A binder at this site had to cover exposed hydrophobic side chains while accommodating the charged residues and polar backbone around them. The target was a ParE-like toxin domain protein from a type II toxin-antitoxin system of Clostridia, and the binder was a nanobody. Nothing was measured experimentally; all structures and binding effects were computational predictions.

Target sequence: MLEYKVSPRAEKYFKKIKDSALKNKFKNAIKEIRKNPYIGKPKKGNLKGILGYDFRYNNTVYEIAYEIIEINGEVVIIILAGTRENFYKELEKYINKL

Starting nanobody: QVQLVESGGGLAQAGGSLRLSCAASGRTSDIFAMAWFRQPPGKEREFVAAGIYISGIEYYADSVKGRFTISRDNAKNTVYLQMNSLKPEDTAVYYCAALVPDDDSSVPKPKYWGQGTQVTVSS

Modelled complex:
């Protein structure tokens, strides 16, 4: 599996999850991304270079936004995670603060 | 298309500090990340640190974590490497690199390299 890093914003989101089954869904999603990071869908526009991976849990769609870079092999960079509702706006807001 | 120029290398005592700079010019809008690599004498080039533009994530080699800090000044298109608590094993030629995709679907990788700047740390 590829090496990965988690942004401070995504780390904060994961720590707030109290539902252990949902936490496991995110852990498994990250494992799938690390096995093959191209299972996510490319984003467009000012988010070019970012991929999104979504899954459903209890009638809610969740998404992980990430990017891949090549340094000493490919590394997965987990940018943001959350519910799909307003995810694009939250991702743009996070990136624009940087 | 992208030119990188390092500066700030030199001699330091063990425990000392140096600050490296890397000025980028040309088509800098395509850069996804800036990274520092180093080549110790007689060894292969190794990764030191990277700053990811989109996410703002800083990524460090274990050997420098806690001692080195990467930063940037977007207005000057310049990335810095603040090197503290220097050790003799930090002696190397330091290179900055711009990570850029080969095409729209490619993973960003080191494509443009600076000329390198020598850092020497004495006991």
């Amino acid at each position: 599996m590829l090496e990965y890093k988690v942004s401070p914003r995504a780390e904060k989101y994961f720590k707030k999850i109290k539902d252990s089954a949902l936490k496991n869904k995110f852990k498994n999603a990250i494992k799938e991304i690390r096995k093959n990071p191209y299972i996510g869908k490319p984003k467009k526009g000012n988010l070019k270079g970012i991929l999104g991976y979504d899954f459903r849990y209890n009638n809610t769609v969740y998404e992980i936004a990430y990017e891949i870079i090549e340094i000493n092999g490919e590394v997965v960079i987990i940018i943001l995670a959350g519910t799909r509702e307003n995810f694009y706006k939250e991702l743009e807001k996070y990136i624009n603060k940087l | 298309q992208v030119q990188l120029v390092e500066s700030g290398g030199g001699l330091a005592q063990a425990g000392g500090s140096l600050r490296l700079s890397c000025a980028a010019s040309g088509r800098t809008s395509d850069i996804f990340a800036m990274a520092w690599f180093r080549q110790p004498p007689g060894k292969e080039r190794e990764f030191v640190a990277a700053g990811i533009y989109i996410s703002g994530i800083e990524y460090y080699a274990d050997s420098v974590k806690g001692r080195f800090t990467i930063s940037r000044d977007n207005a000057k298109n310049t990335v810095y490497l603040q090197m503290n608590s220097l050790k003799p094993e930090d002696t190397a030629v330091y290179y900055c690199a711009a990570l850029v995709p080969d095409d729209d679907s490619s993973v960003p990788k080191p494509k443009y390299w600076g000329q390198g700047t020598q850092v020497t740390v004495s006991s």

Residues were numbered sequentially along each chain, not by an antibody scheme. In the starting model, the binder's CDR2 laid Ile52, Ile54 and Ile57 against target residues including Ile69, Ile77 and Ile79, while CDR3 ran beside the target strand from Ile68 to Glu70.

The first mutant, Ala50Glu, replaced a CDR2 alanine that only grazed target Ile71. With this swap, the binder's predicted hold on the target loosened, and alanine stayed. The mutant could not be placed reliably, so no contacts explained the loss, though a charge beside isoleucine may have been costly.

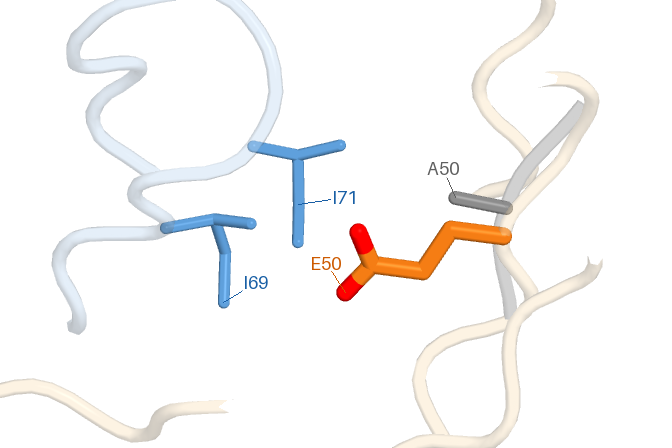
Ala50Glu near target Ile69 and Ile71, with the old side chain gray, the new one orange and target residues blue. In every panel, a dashed line is a polar contact in that particular model; the text follows the consensus of the predictions, so the two can differ.

Gly56Arg added a side chain at a CDR2 position with no lasting target contact. The swap pushed predicted binding sharply upward and was carried forward. The arginine lay against target Tyr94 and hydrogen-bonded to its backbone, while binder Ile54 and Ser55 picked up target Glu67. Its length probably let it engage a helix that glycine could not reach.

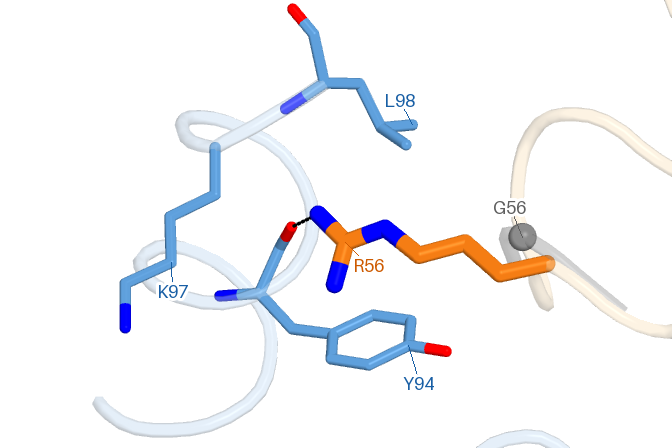
Gly56Arg with target Tyr94, Lys97 and Leu98.

Pro108Ile changed a CDR3 proline that rested on target Ile69 and paired its backbone with Glu70. As modeled, it appeared to enhance binding, and it joined the best design so far. Isoleucine kept those contacts, adding packing on target Glu67 and a backbone hydrogen bond with Ile68. Unlike proline, it has an amide hydrogen to donate, which likely extended the pairing along the strand.

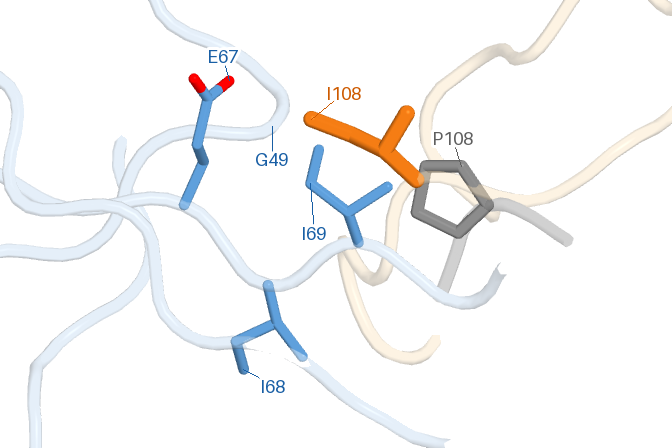
Pro108Ile beside target Gly49, Glu67, Ile68 and Ile69.

Val107Gly removed a CDR3 side chain that sat against target Tyr38 and Ile68. The predicted hold weakened, so valine remained. Glycine scarcely reached either residue, and new contacts from binder Leu99 and Ser106 did not make up the difference. Lost packing and a more flexible loop were both plausible costs.

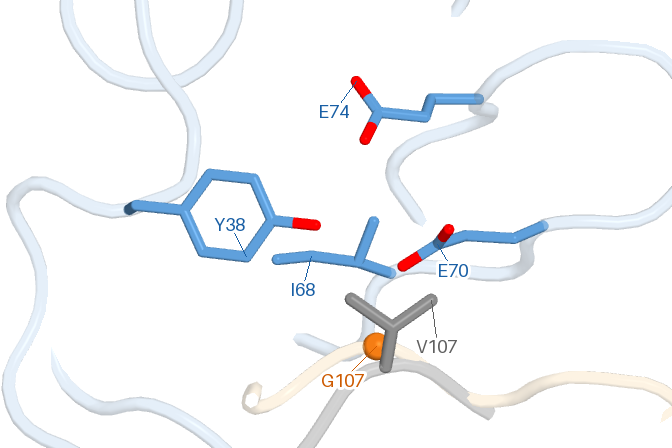
Val107Gly with target Tyr38, Ile68, Glu70 and Glu74.

Tyr59Phe took the hydroxyl from a CDR2 tyrosine that hydrogen-bonded to target Glu3 and also touched Lys5, Ile71 and Val75. Computed binding basically went nowhere, and the swap was not kept. Phenylalanine lost target Glu3, held the others and reached Ile77, suggesting that the hydrogen bond contributed little.

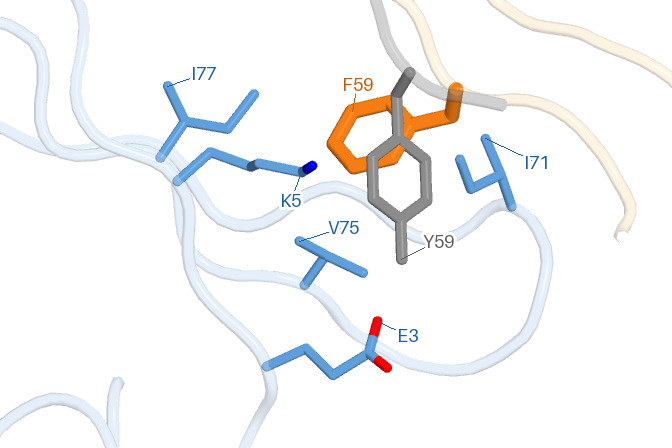
Tyr59Phe among target Glu3, Lys5, Ile71, Val75 and Ile77.

Phe32Arg replaced a CDR1 ring that leaned on target Lys48. In the model it appeared to strengthen binding, and it was adopted. Arginine hydrogen-bonded to that lysine's backbone; elsewhere, binder Tyr53 met target Leu98, and Arg56 gained a hydrogen bond to target Tyr94 as Ser55 lost one. A donor may have suited this target loop better than a ring, despite the nearby positive charge.

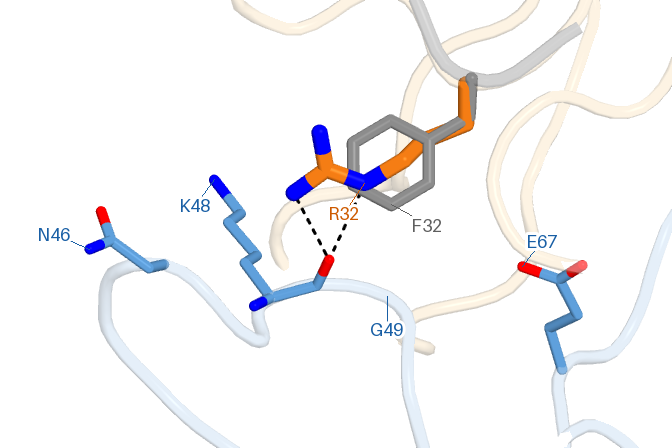
Phe32Arg near target Asn46, Lys48, Gly49 and Glu67.

Asp103Glu lengthened a CDR3 acid that formed a salt bridge with target Lys48. With glutamate, the predicted hold was essentially unchanged, and aspartate stayed. The bridge gave way to a glancing contact, so it was probably worth little, as is common for ion pairs competing with water.

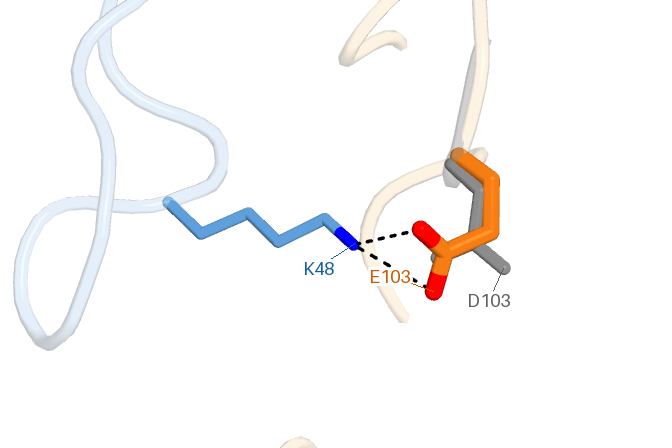
Asp103Glu beside target Lys48.

Ser55Thr added a methyl group to a CDR2 serine that lightly brushed target Ser7, Pro8, Glu67, Ile77 and Tyr94. This moved expected binding neither up nor down, and serine was retained. Threonine packed against target Ser7, Ile77 and Ile79, but binder Ile52, Ile54 and Arg56 gave up interactions, perhaps cancelling the gain.

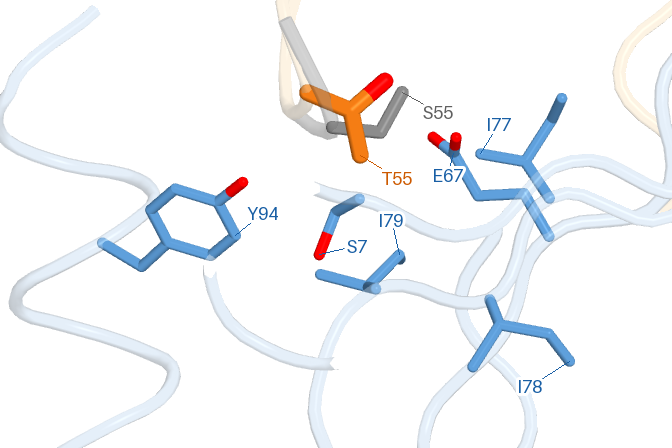
Ser55Thr among target Ser7, Glu67, Ile77, Ile79 and Tyr94.

Tyr59Ala removed the whole ring from its place against target Glu3, Lys5, Ile71 and Val75. Modeled binding appeared unaffected, and the best design so far stood. Alanine only skimmed target Lys5 and Ile71, which implied that the tyrosine mattered less than its broad footprint suggested.

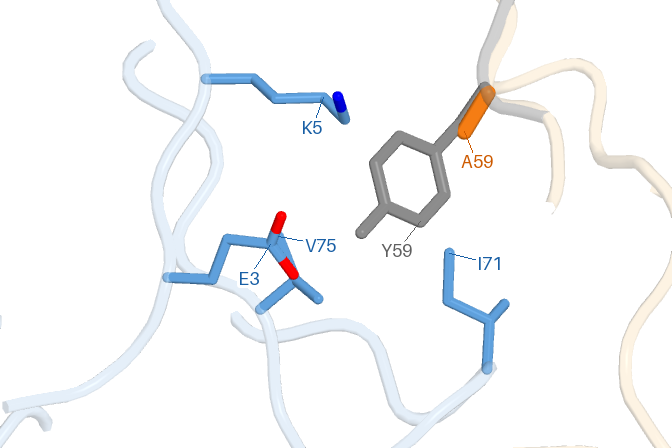
Tyr59Ala with target Glu3, Lys5, Ile71 and Val75.

Ile57Leu shifted the branch of a CDR2 side chain lying on target Lys5 and Ser7. The computed hold stayed about the same, and isoleucine was kept. Leucine still met target Lys5 and traded Ser7 for Ile77, apparently an even exchange.

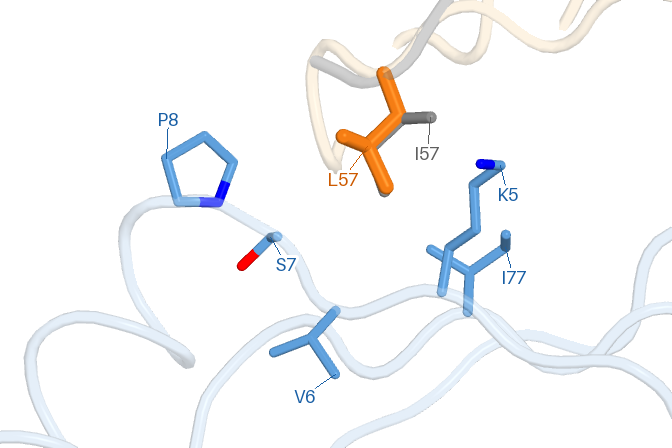
Ile57Leu near target Lys5, Val6, Ser7, Pro8 and Ile77.

Lys109Ala trimmed a CDR3 lysine resting against target Glu70. Basically, the swap left predicted binding where it was, and it was set aside. Alanine touched the same glutamate, so the lysine's charge and length seemed dispensable.

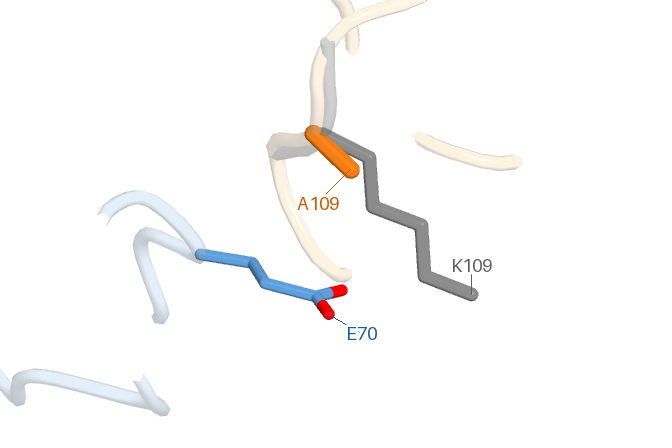
Lys109Ala beside target Glu70.

Ile108Pro restored proline where isoleucine touched target Gly49, Glu67 and Ile69 and paired with the backbone of Ile68 and Glu70. The modeled reversal appeared to impair binding severely, and isoleucine stayed. Proline retained only the target Ile69 packing and Glu70 bond, and CDR2 contacts around target Tyr94 rearranged. This supported the importance of the amide hydrogen, although its contribution could not be separated from side-chain packing.

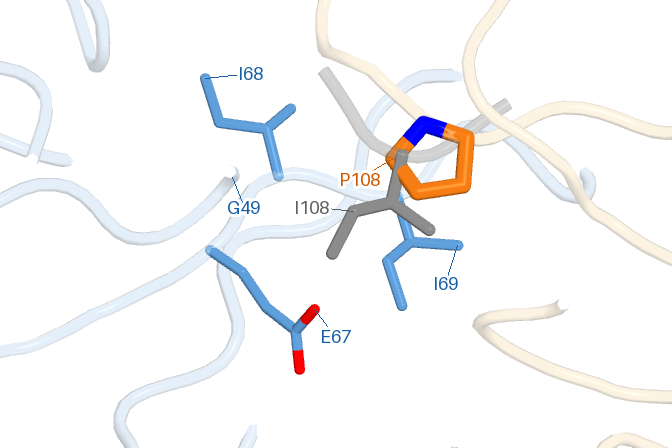
Ile108Pro with target Gly49, Glu67, Ile68 and Ile69.

Ile54Val shortened a CDR2 residue nestled among target Ile50, Ile79, Tyr94 and Ile95, its backbone bonded to that tyrosine. With valine, the predicted hold hardly changed, and the swap was dropped. Valine packed against target Ile79, Ile95 and Leu98, suggesting that this hydrophobic patch accepted either shape.

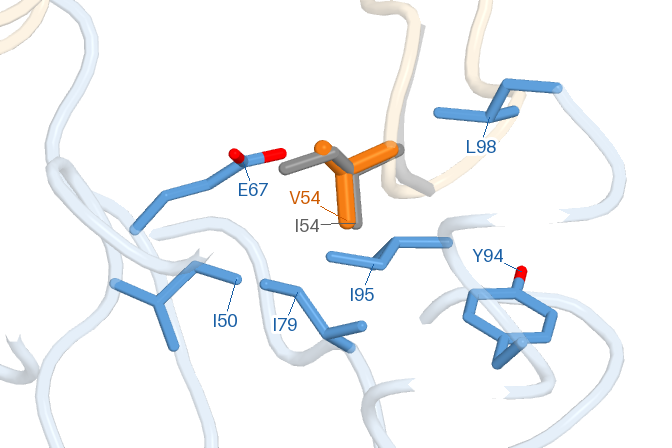
Ile54Val among target Ile50, Ile79, Tyr94, Ile95 and Leu98.

Val107Pro put a ring into the backbone where valine met target Tyr38 and Ile68. It pushed computed binding downward and was not retained. Proline kept target Ile68 but lost Tyr38, while binder Pro101 and Lys109 slipped off target Gly49 and Glu70, respectively. As with glycine, the cost may have come from reduced packing and altered backbone preferences.

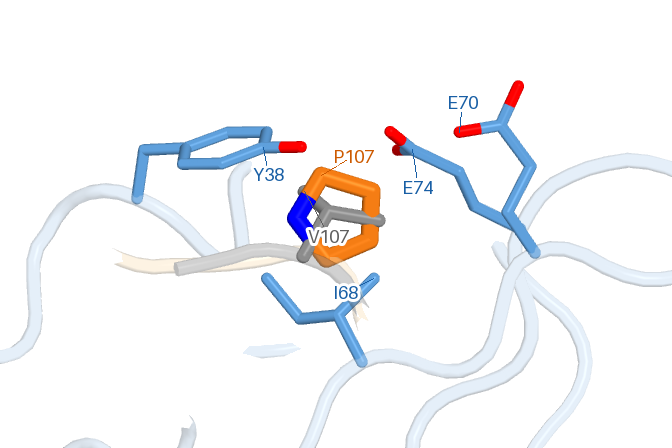
Val107Pro near target Tyr38, Ile68, Glu70 and Glu74.

Asp103Asn neutralized the acid paired with target Lys48. In the model this appeared to leave binding unaffected, and aspartate remained. A hydrogen bond to the lysine replaced the salt bridge. Together with the glutamate mutant, this argued that the ion pair was optional.

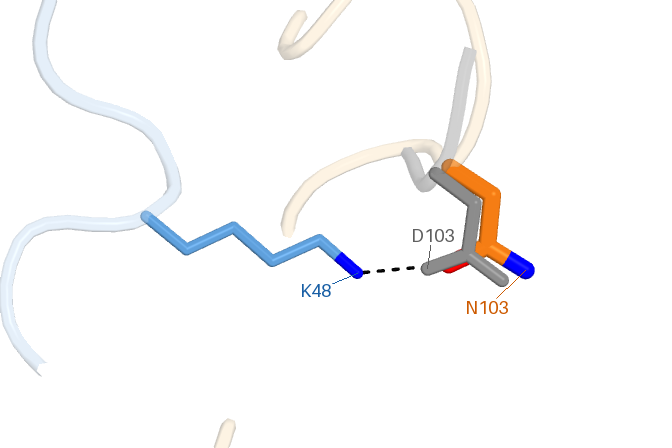
Asp103Asn beside target Lys48.

Tyr53Leu exchanged a CDR2 ring that lay on target Leu98 for a smaller aliphatic group. The binder's expected grip was much the same, and tyrosine stayed. Leucine barely reached that residue, so contact with the very end of the target chain probably counted for little.

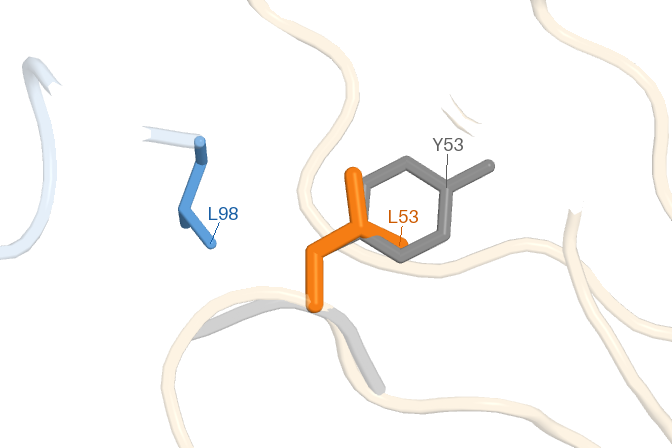
Tyr53Leu beside target Leu98.

Pro101Trp placed a large aromatic group where a CDR3 proline fitted against target Lys48 and Gly49. The swap drove predicted binding steeply downward and was discarded. Tryptophan touched the same residues, so local contacts did not explain the fall. Binder Tyr53, Ile54 and Tyr59 all lost some packing, hinting that added bulk or lost rigidity had shifted how the nanobody sat.

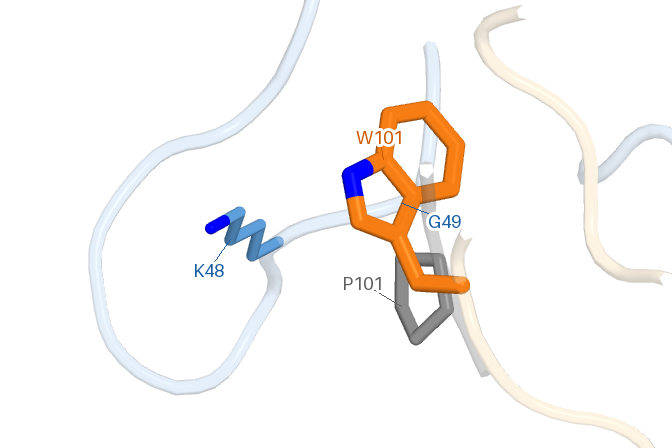
Pro101Trp with target Lys48 and Gly49.

Val107Ser introduced a small polar side chain in place of the valine against target Tyr38 and Ile68. Modeled binding appeared about equal, and valine was kept. Serine lost target Tyr38 but held Ile68 and hydrogen-bonded to Glu70, while binder Ser106 met target Pro42 and Leu51. The new bond, which neither glycine nor proline made, may have offset the lost packing.

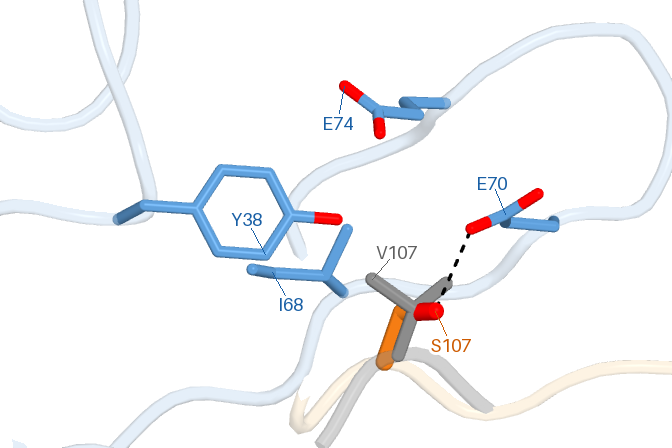
Val107Ser with target Tyr38, Ile68, Glu70 and Glu74.

The best design overall was Phe32Arg/Gly56Arg/Pro108Ile, which had a confidently modeled interface and was predicted to bind far better than the starting nanobody.

Final sequence: QVQLVESGGGLAQAGGSLRLSCAASGRTSDIRAMAWFRQPPGKEREFVAAGIYISRIEYYADSVKGRFTISRDNAKNTVYLQMNSLKPEDTAVYYCAALVPDDDSSVIKPKYWGQGTQVTVSS

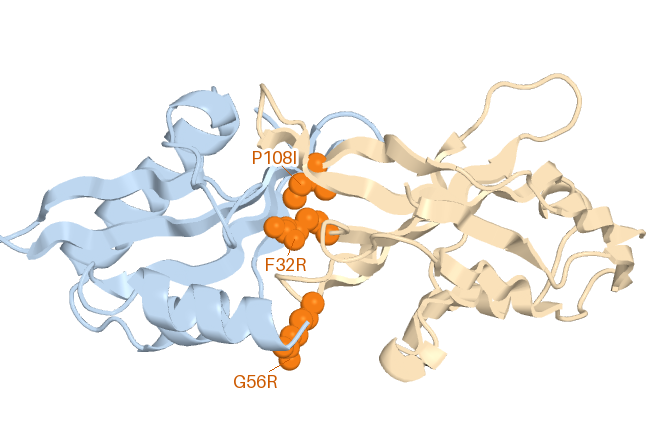
The whole final complex, with the target pale blue, the binder pale orange and the side chains of Phe32Arg/Gly56Arg/Pro108Ile as orange spheres.

The predictions favored a binder that combined hydrophobic coverage with hydrogen bonds to the target's backbone. Binder position 108 did best with isoleucine, offering both packing and a free amide to the target strand at Ile68. Arginine suited position 56, reaching target Tyr94, and position 32, reaching the backbone of target Lys48. Position 101 favored compact proline over tryptophan, 107 took valine or a hydrogen-bonding serine, and 54 accepted isoleucine or valine. Binder Phe37, Phe47 and Ile52 also covered target isoleucines but were never varied, while positions 53, 55, 57, 59, 103 and 109 tolerated the swaps tried without benefit. The models argued against glutamate at 50, tryptophan at 101, glycine or proline at 107, and proline at 108.